The binder covers a helical face and neighbouring loops on a putative RNA-binding Zn ribbon-like protein from Oceanospirillales. It is an antibody Fv, numbered sequentially along each chain. All structures and binding effects here are computed, not measured.

Target: MDTPTDAPPASLFVGNNLALDFINTCYGTGEEAQEVFTDDARVLEWLKAAEVVSPSVEIAPEGLMTRAQALRSCAWTALEAAQEGKPAEVSLINEMLAQGQPARSLVWNDEAVAFELEQHRPHHDASGLLAPIAEALVALLTSEQFVYVKQCEAHDCVLLFLDQTKSHRRRWCNMATCGNRMKVAAFRARKKGT

Starting design: VH: QVQLQESGPGLVKPSQTLSLSCTVSGGSITDSLYSWSWIRQYPGKGLEWIGYIQFTGRTFYNPSLKSRITISQHTSENQFSLKLNSVTVADTAVYYCARGLNYFRASAAFGIWGQGTMVTVSS VL: QSVLTQPPSASGSPGQSVTISCTGTSSDIGKYNYVSWYQHHPGKAPKLIISEKSGRPSGVPDRFSGSKSGNTASLTVSGLQAEDEAEYYCSSKADYRTIVFGGGTKLTVL

Predicted complex (target, then binder):
Amino acid sequence: MDTPTDAPPASLFVGNNLALDFINTCYGTGEEAQEVFTDDARVLEWLKAAEVVSPSVEIAPEGLMTRAQALRSCAWTALEAAQEGKPAEVSLINEMLAQGQPARSLVWNDEAVAFELEQHRPHHDASGLLAPIAEALVALLTSEQFVYVKQCEAHDCVLLFLDQTKSHRRRWCNMATCGNRMKVAAFRARKKGT
Amino acid sequence: QVQLQESGPGLVKPSQTLSLSCTVSGGSITDSLYSWSWIRQYPGKGLEWIGYIQFTGRTFYNPSLKSRITISQHTSENQFSLKLNSVTVADTAVYYCARGLNYFRASAAFGIWGQGTMVTVSS
Amino acid sequence: QSVLTQPPSASGSPGQSVTISCTGTSSDIGKYNYVSWYQHHPGKAPKLIISEKSGRPSGVPDRFSGSKSGNTASLTVSGLQAEDEAEYYCSSKADYRTIVFGGGTKLTVL
């Protein structure tokens, strides 16, 4: 079987940052634009792949897709505003922070012969499942590293990444793909112009 | 195949409110990939971006027009609308609706346009 | 404020190449590095023909190409054909969430 006809768009984890990986669930340009979050189950799948929701959560709550898409739009707007030195409307981020706070309990683990902190987020609604993303957004937006959030310079790429290289001169979201493609194009353009 | 069609009155008197609708077919105005713009063309002159509405209902307006414009989403009818208050002859133009990408800060590209509707402001 | 500067007219003979300029400032074209071009035949909808990040949309001939240097973007139409006679507009992001257009160029095919 070599032709799945309606395979979902690939989840891309190239942002070097959880908040940026979440924003990058909408990628591509023009007619090639892709939405990773096509239904509630696809959002839950992504959250599990991102390792912010337990694999044991099997049922996506109703409305998870709509809330995830709204949070992504809010996040993108906040990120752009911060880069321009302007305020943004962030009530949705704050709502999810408030509604998704984990319950904490101290429990005894017989196998470890020790007390452990147990944290349990609600998973019966979207805010509980998306709260880790809201926390990642706050962490990114308040970080001194925020100045190193960059957009890929490849012509057909809109992905964002956090440039944690020592030089802070990274230009592409994936050096093995976008970086090589752009270097080859620049070489050919100089050859034709020369 | 996504198509956009403007509708509304072709003649509006000065000081009144211009009201236009854009009907989207073959796609949804709540599609998370896209934003929905109003753009106008003055007679014999260039284009002016009026504003856009995102799939969430959030709006962004041209600062020069912001005090007079309201763009609204009507999801049950798959439409979005423009209201422009206190019109003058200077608001005479062809009005277009257009679709752009929701993360358009990467480009100012409008890939799908309506056919346009002429609005004349005259006594 | 807004207006990207384009020549009001341009012309060429069939088969030739014509270049249309679009000049902005360091606050728009020079800052955002994303310029789009539209072809507009009277009585029809504008048609996106070039976007830096989107490239040429499906159905647009490869004889249309765009480039940018500093604050100036250029549209080149090679192999000029009679149907290329139209108005051409550029657009760019300017300032936070503002989009601006050029004044338009009337291209005549001689």

Each mutant is built on and compared with the template, the best design so far.

What does heavy-chain Leu101→Tyr do?

Result: Predicted affinity is lower. Leu101, in CDR-H3, rests against target Thr29, whereas the tyrosine mutant cannot be placed reliably. The ring may be too bulky for this loop.

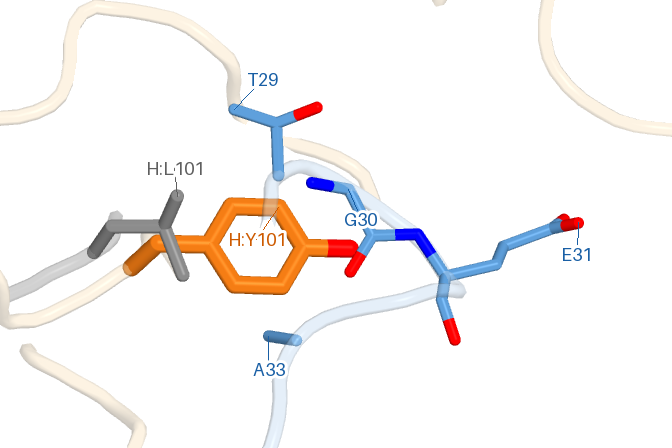
Heavy-chain Leu101→Tyr near target Thr29 and Gly30, with the old side chain gray, the new one orange and target residues blue. Throughout, dashed lines are the polar contacts of just the one model drawn; only those that persist from model to model count as bonds in the text.

How does light-chain Arg97→Thr fare?

Result: Predicted binding is improved, and this mutant becomes the template. In CDR-L3, Arg97 packs against and hydrogen-bonds to target Thr77 and forms a salt bridge with Glu80. Threonine makes no lasting contact, although heavy-chain Tyr103 now reaches target Ala33. The contacts do not readily explain the gain.

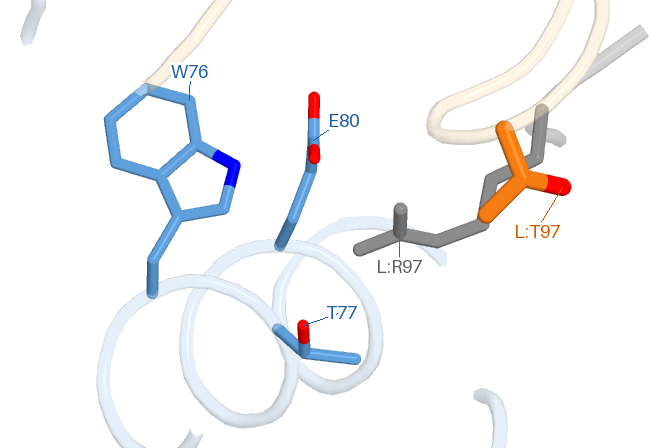
Light-chain Arg97→Thr with target Trp76, Thr77 and Glu80.

What follows from heavy-chain Leu101→Ile?

Result: The modelled interaction gets weaker. Isoleucine gives up the packing on target Thr29 and only grazes Gly30, though heavy-chain Arg58 gains a hydrogen bond to the target's Glu89 backbone. Branching close to the main chain may fit poorly here.

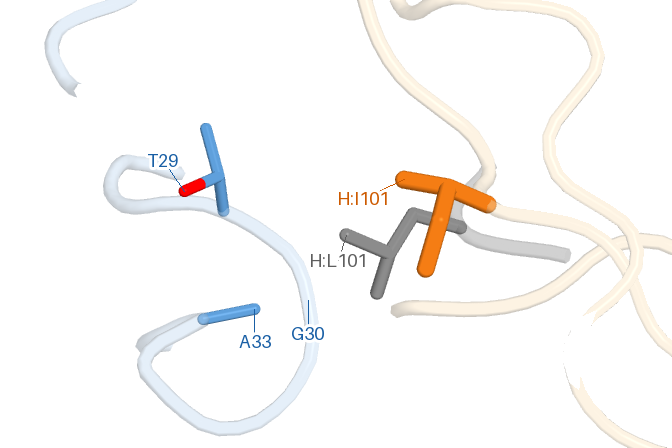
Heavy-chain Leu101→Ile with target Thr29, Gly30 and Ala33.

What is the effect of heavy-chain Ser32→Asn?

Result: Predicted affinity is much lower. Ser32, in CDR-H1, hydrogen-bonds to target Glu35 and sits against Gln69. With asparagine, no dependable complex emerges, suggesting that a small hydroxyl fits where a larger amide does not.

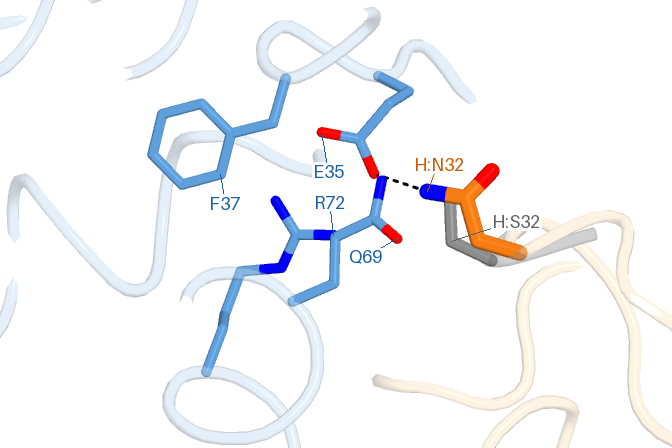
Heavy-chain Ser32→Asn with target Glu35, Gln69 and Arg72.

How do heavy-chain Thr56→Asp/light-chain Lys53→Arg act together?

Result: The modelled interaction gets stronger, and both mutations enter the template. In CDR-H2, threonine's packing on target Ala70 gives way to an aspartate hydrogen bond with Ser73. In CDR-L2, arginine keeps lysine's hydrogen bonds to target Thr29 and the Cys157 backbone, but not the Ala154 backbone.

Heavy-chain Arg105 also gains a salt bridge to target Glu80, and light-chain Asp95 is no longer close to the like-charged target Glu84. Neither mutation can be credited alone.

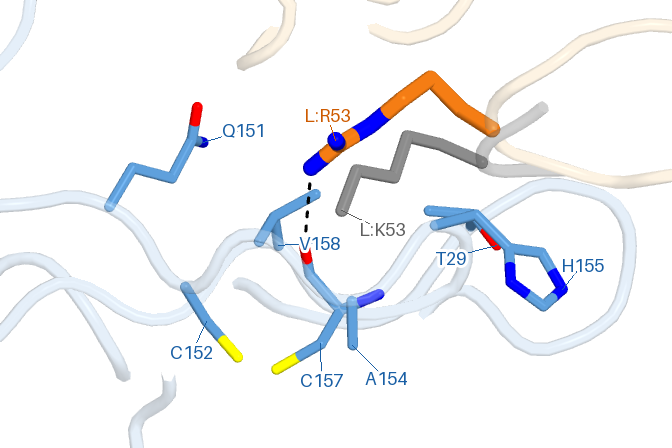
Light-chain Lys53→Arg with target Thr29, Ala154 and Cys157.

What happens with light-chain Arg53→Leu?

Result: Predicted binding is reduced. The hydrogen bonds to target Thr29 and Cys157 disappear, as does one from light-chain Ser54 to the target's Gly30 backbone. Lysine and arginine can both donate to backbone carbonyls, and leucine's side chain cannot, which probably accounts for the loss.

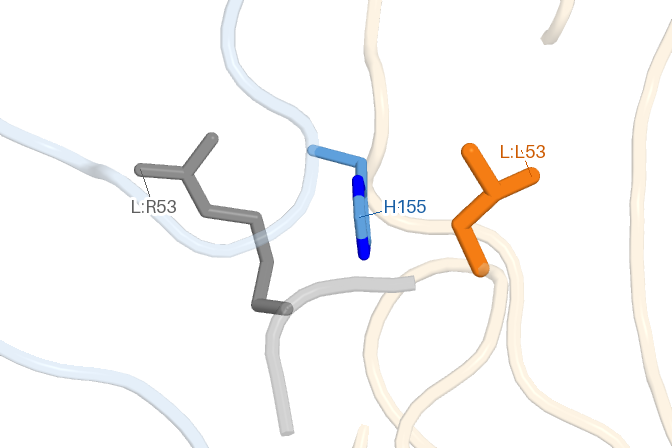
Light-chain Arg53→Leu near target His155, with the old binder laid onto the new pose.

What does heavy-chain Arg58→Ile change?

Result: Predicted affinity is lower. Arg58, in CDR-H2, lies against target Cys74, while isoleucine finds no steady partner and may be too short. Light-chain Tyr96 also loses its packing on target Lys86.

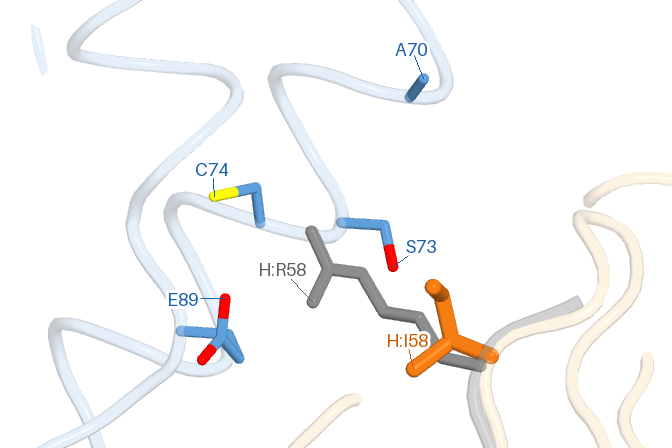
Heavy-chain Arg58→Ile with target Ser73, Cys74 and Glu89.

How does heavy-chain Leu101→Gly compare?

Result: Predicted affinity is higher, so glycine is carried forward. The contacts alone would not suggest this. Packing on target Thr29 goes, heavy-chain Ser32 loses a hydrogen bond to target Gln69, and heavy-chain Tyr103 lets go of target Tyr27 and Gly28. Light-chain Asp95 also returns near target Glu84. Since tyrosine and isoleucine both fare worse than leucine, CDR-H3 may benefit from room or backbone freedom here.

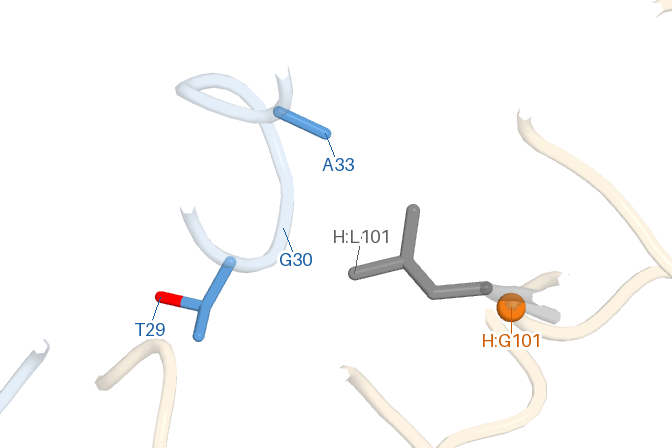
Heavy-chain Leu101→Gly with target Thr29, Gly30 and Ala33.

What comes of heavy-chain Ala106→Arg?

Result: The modelled interaction gets weaker. This CDR-H3 alanine only brushes target Thr29, Trp76 and Val158. Arginine packs against Trp76 and Val158 and hydrogen-bonds to the Val158 backbone. Burying a charge among nonpolar groups may cost more than these contacts return.

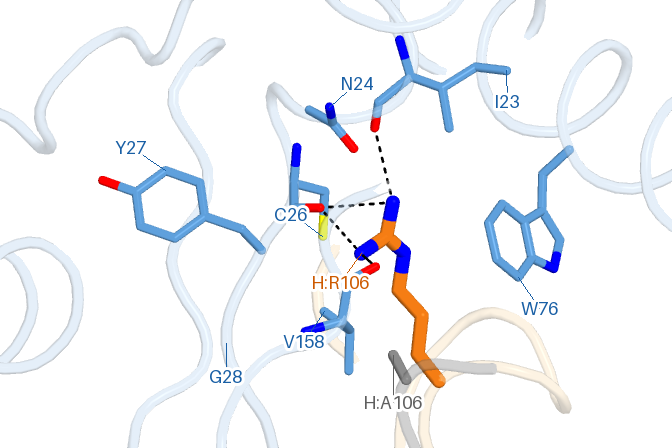
Heavy-chain Ala106→Arg with target Cys26, Trp76 and Val158.

What do heavy-chain Phe55→Tyr/Arg105→Tyr do?

Result: Predicted binding is sharply reduced. In the template, Phe55 of CDR-H2 lies on target Gln69 and Ser73, and Arg105 of CDR-H3 hydrogen-bonds to target Gln83. The double mutant has no trustworthy pose, and either the added hydroxyl at 55 or the lost arginine could be responsible.

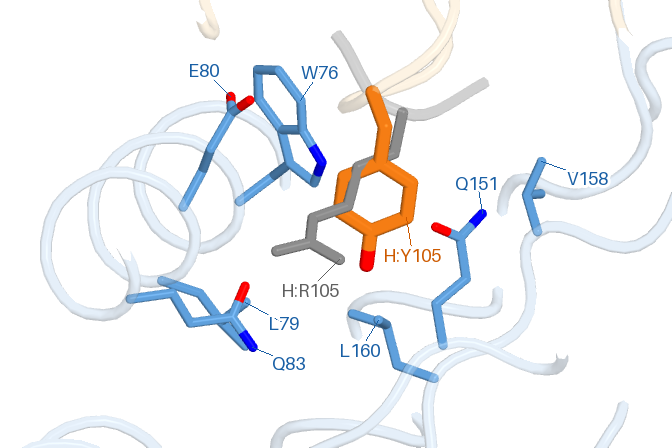
Heavy-chain Arg105→Tyr with target Trp76, Glu80 and Gln83.

Where does light-chain Ile99→Leu lead?

Result: Predicted binding is essentially unchanged, and the template keeps isoleucine. Neither residue makes steady target contact from this CDR-L3 position. Shifts elsewhere, including a new hydrogen bond from heavy-chain Arg105 to target Asn24 and lost packing of light-chain Tyr96 on target Lys86, have little net effect.

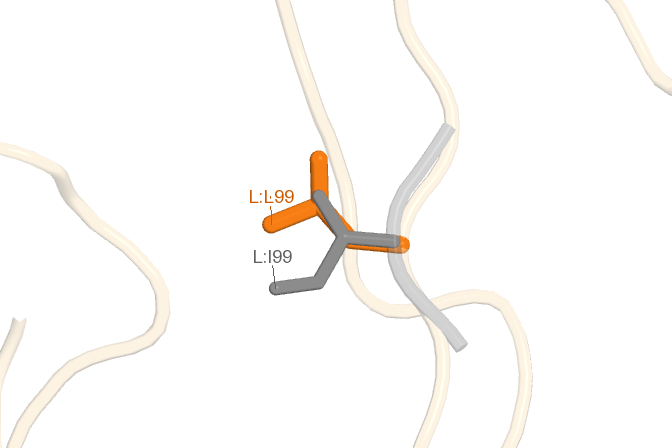
Light-chain Ile99→Leu, with no target residue close enough to be drawn.

How does heavy-chain Phe55→Met fare?

Result: Predicted affinity is lower. Methionine keeps the contact with target Gln69 but not Ser73, and neighbouring heavy-chain Asp56 loses its hydrogen bond to that serine. A flat, rigid ring seems to cover this stretch of helix better than a flexible chain.

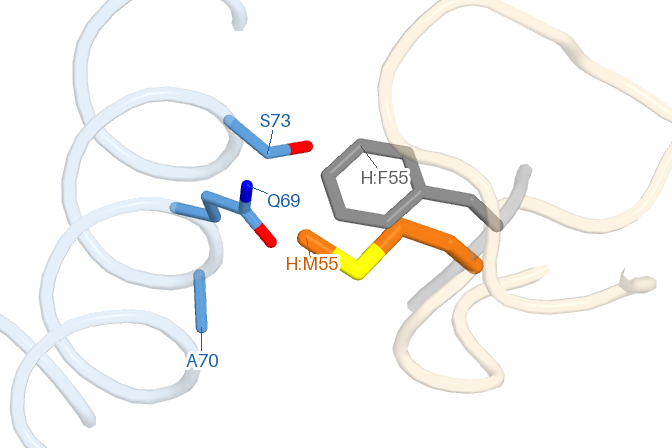
Heavy-chain Phe55→Met with target Gln69, Ala70 and Ser73.

What is the effect of heavy-chain Tyr103→Leu?

Result: The modelled interaction is about as strong as before, and tyrosine stays. Its ring packs on target Trp76 from CDR-H3, while leucine makes only slight contact. That packing apparently contributes little in this template.

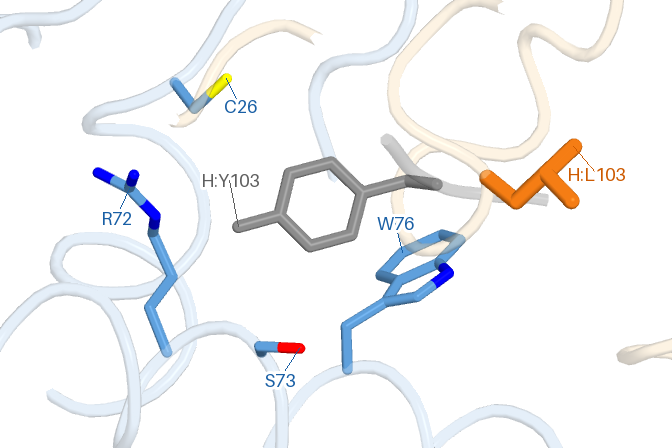
Heavy-chain Tyr103→Leu with target Cys26, Ser73 and Trp76.

What happens with heavy-chain Leu33→Tyr?

Result: Predicted affinity is far lower. Leu33, in CDR-H1, nestles against target Ala33 and Glu35, but the mutant yields no reliable pose. As at adjacent position 32, there may be little space for a larger side chain.

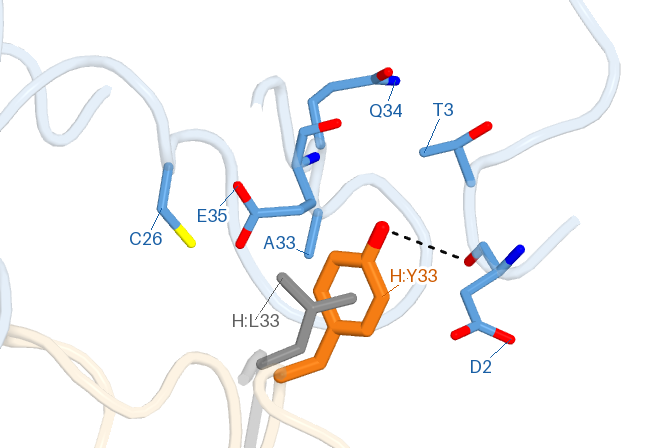
Heavy-chain Leu33→Tyr with target Ala33, Gln34 and Glu35.

How do heavy-chain Arg58→Ala/light-chain Ser54→Phe act together?

Result: The modelled interaction gets much weaker. In the template, Arg58 packs on target Cys74, and Ser54 of CDR-L2 skims target Thr29 and Gly30. The mutant's placement is uncertain. Shortening residue 58 may hurt, as isoleucine suggests, and phenylalanine may crowd the target loop, but their effects cannot be separated.

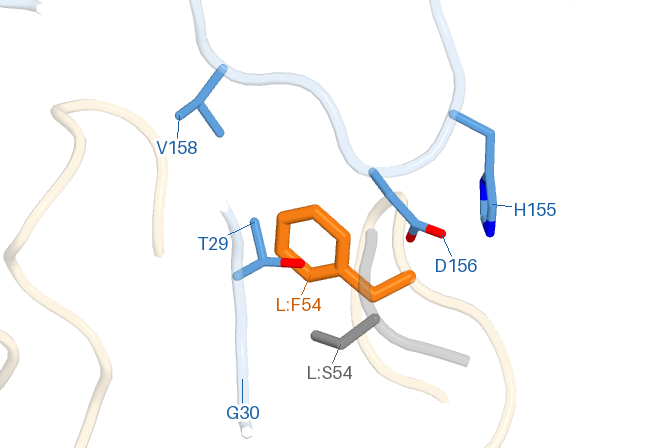
Light-chain Ser54→Phe with target Thr29, Gly30 and His155.

The best design carries heavy-chain Thr56→Asp/Leu101→Gly and light-chain Lys53→Arg/Arg97→Thr. Its predicted affinity is far higher than the starting design's, and its interface is modelled with confidence.

Final design: VH: QVQLQESGPGLVKPSQTLSLSCTVSGGSITDSLYSWSWIRQYPGKGLEWIGYIQFDGRTFYNPSLKSRITISQHTSENQFSLKLNSVTVADTAVYYCARGGNYFRASAAFGIWGQGTMVTVSS VL: QSVLTQPPSASGSPGQSVTISCTGTSSDIGKYNYVSWYQHHPGKAPKLIISERSGRPSGVPDRFSGSKSGNTASLTVSGLQAEDEAEYYCSSKADYTTIVFGGGTKLTVL

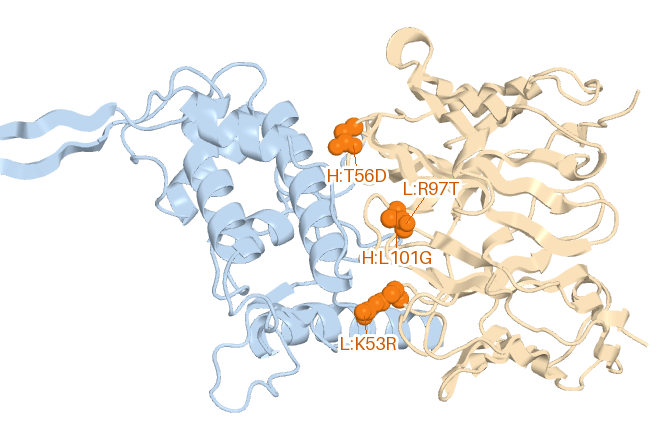
The final complex, with the target pale blue, the binder pale orange and side chains that differ from the start as orange spheres.

On the heavy chain, the predictions favor small, polar Ser32 and aliphatic Leu33 against target Glu35, the Phe55 ring over target Gln69 and Ser73, and long Arg58 reaching target Cys74. Gln54 and Asp56 hydrogen-bond to target Ser73, and Arg105 to target Gln83, though none is tested alone. Glycine is preferred at 101 and alanine over arginine at 106, while 103 accepts tyrosine or leucine.

On the light chain, they favor a long hydrogen-bond donor at 53 for the target's Cys157 backbone, and threonine over arginine at 97. Lys31, Tyr32, Lys93 and Tyr96, never varied, meet target Glu80 and Glu84 with positive charge, a hydrogen bond and ring packing.

The predictions argue against larger side chains at heavy-chain 32, 33, 101 and 106, a shorter one at heavy-chain 58, and leucine at light-chain 53. Extra contacts alone do not reliably improve predicted binding to this target.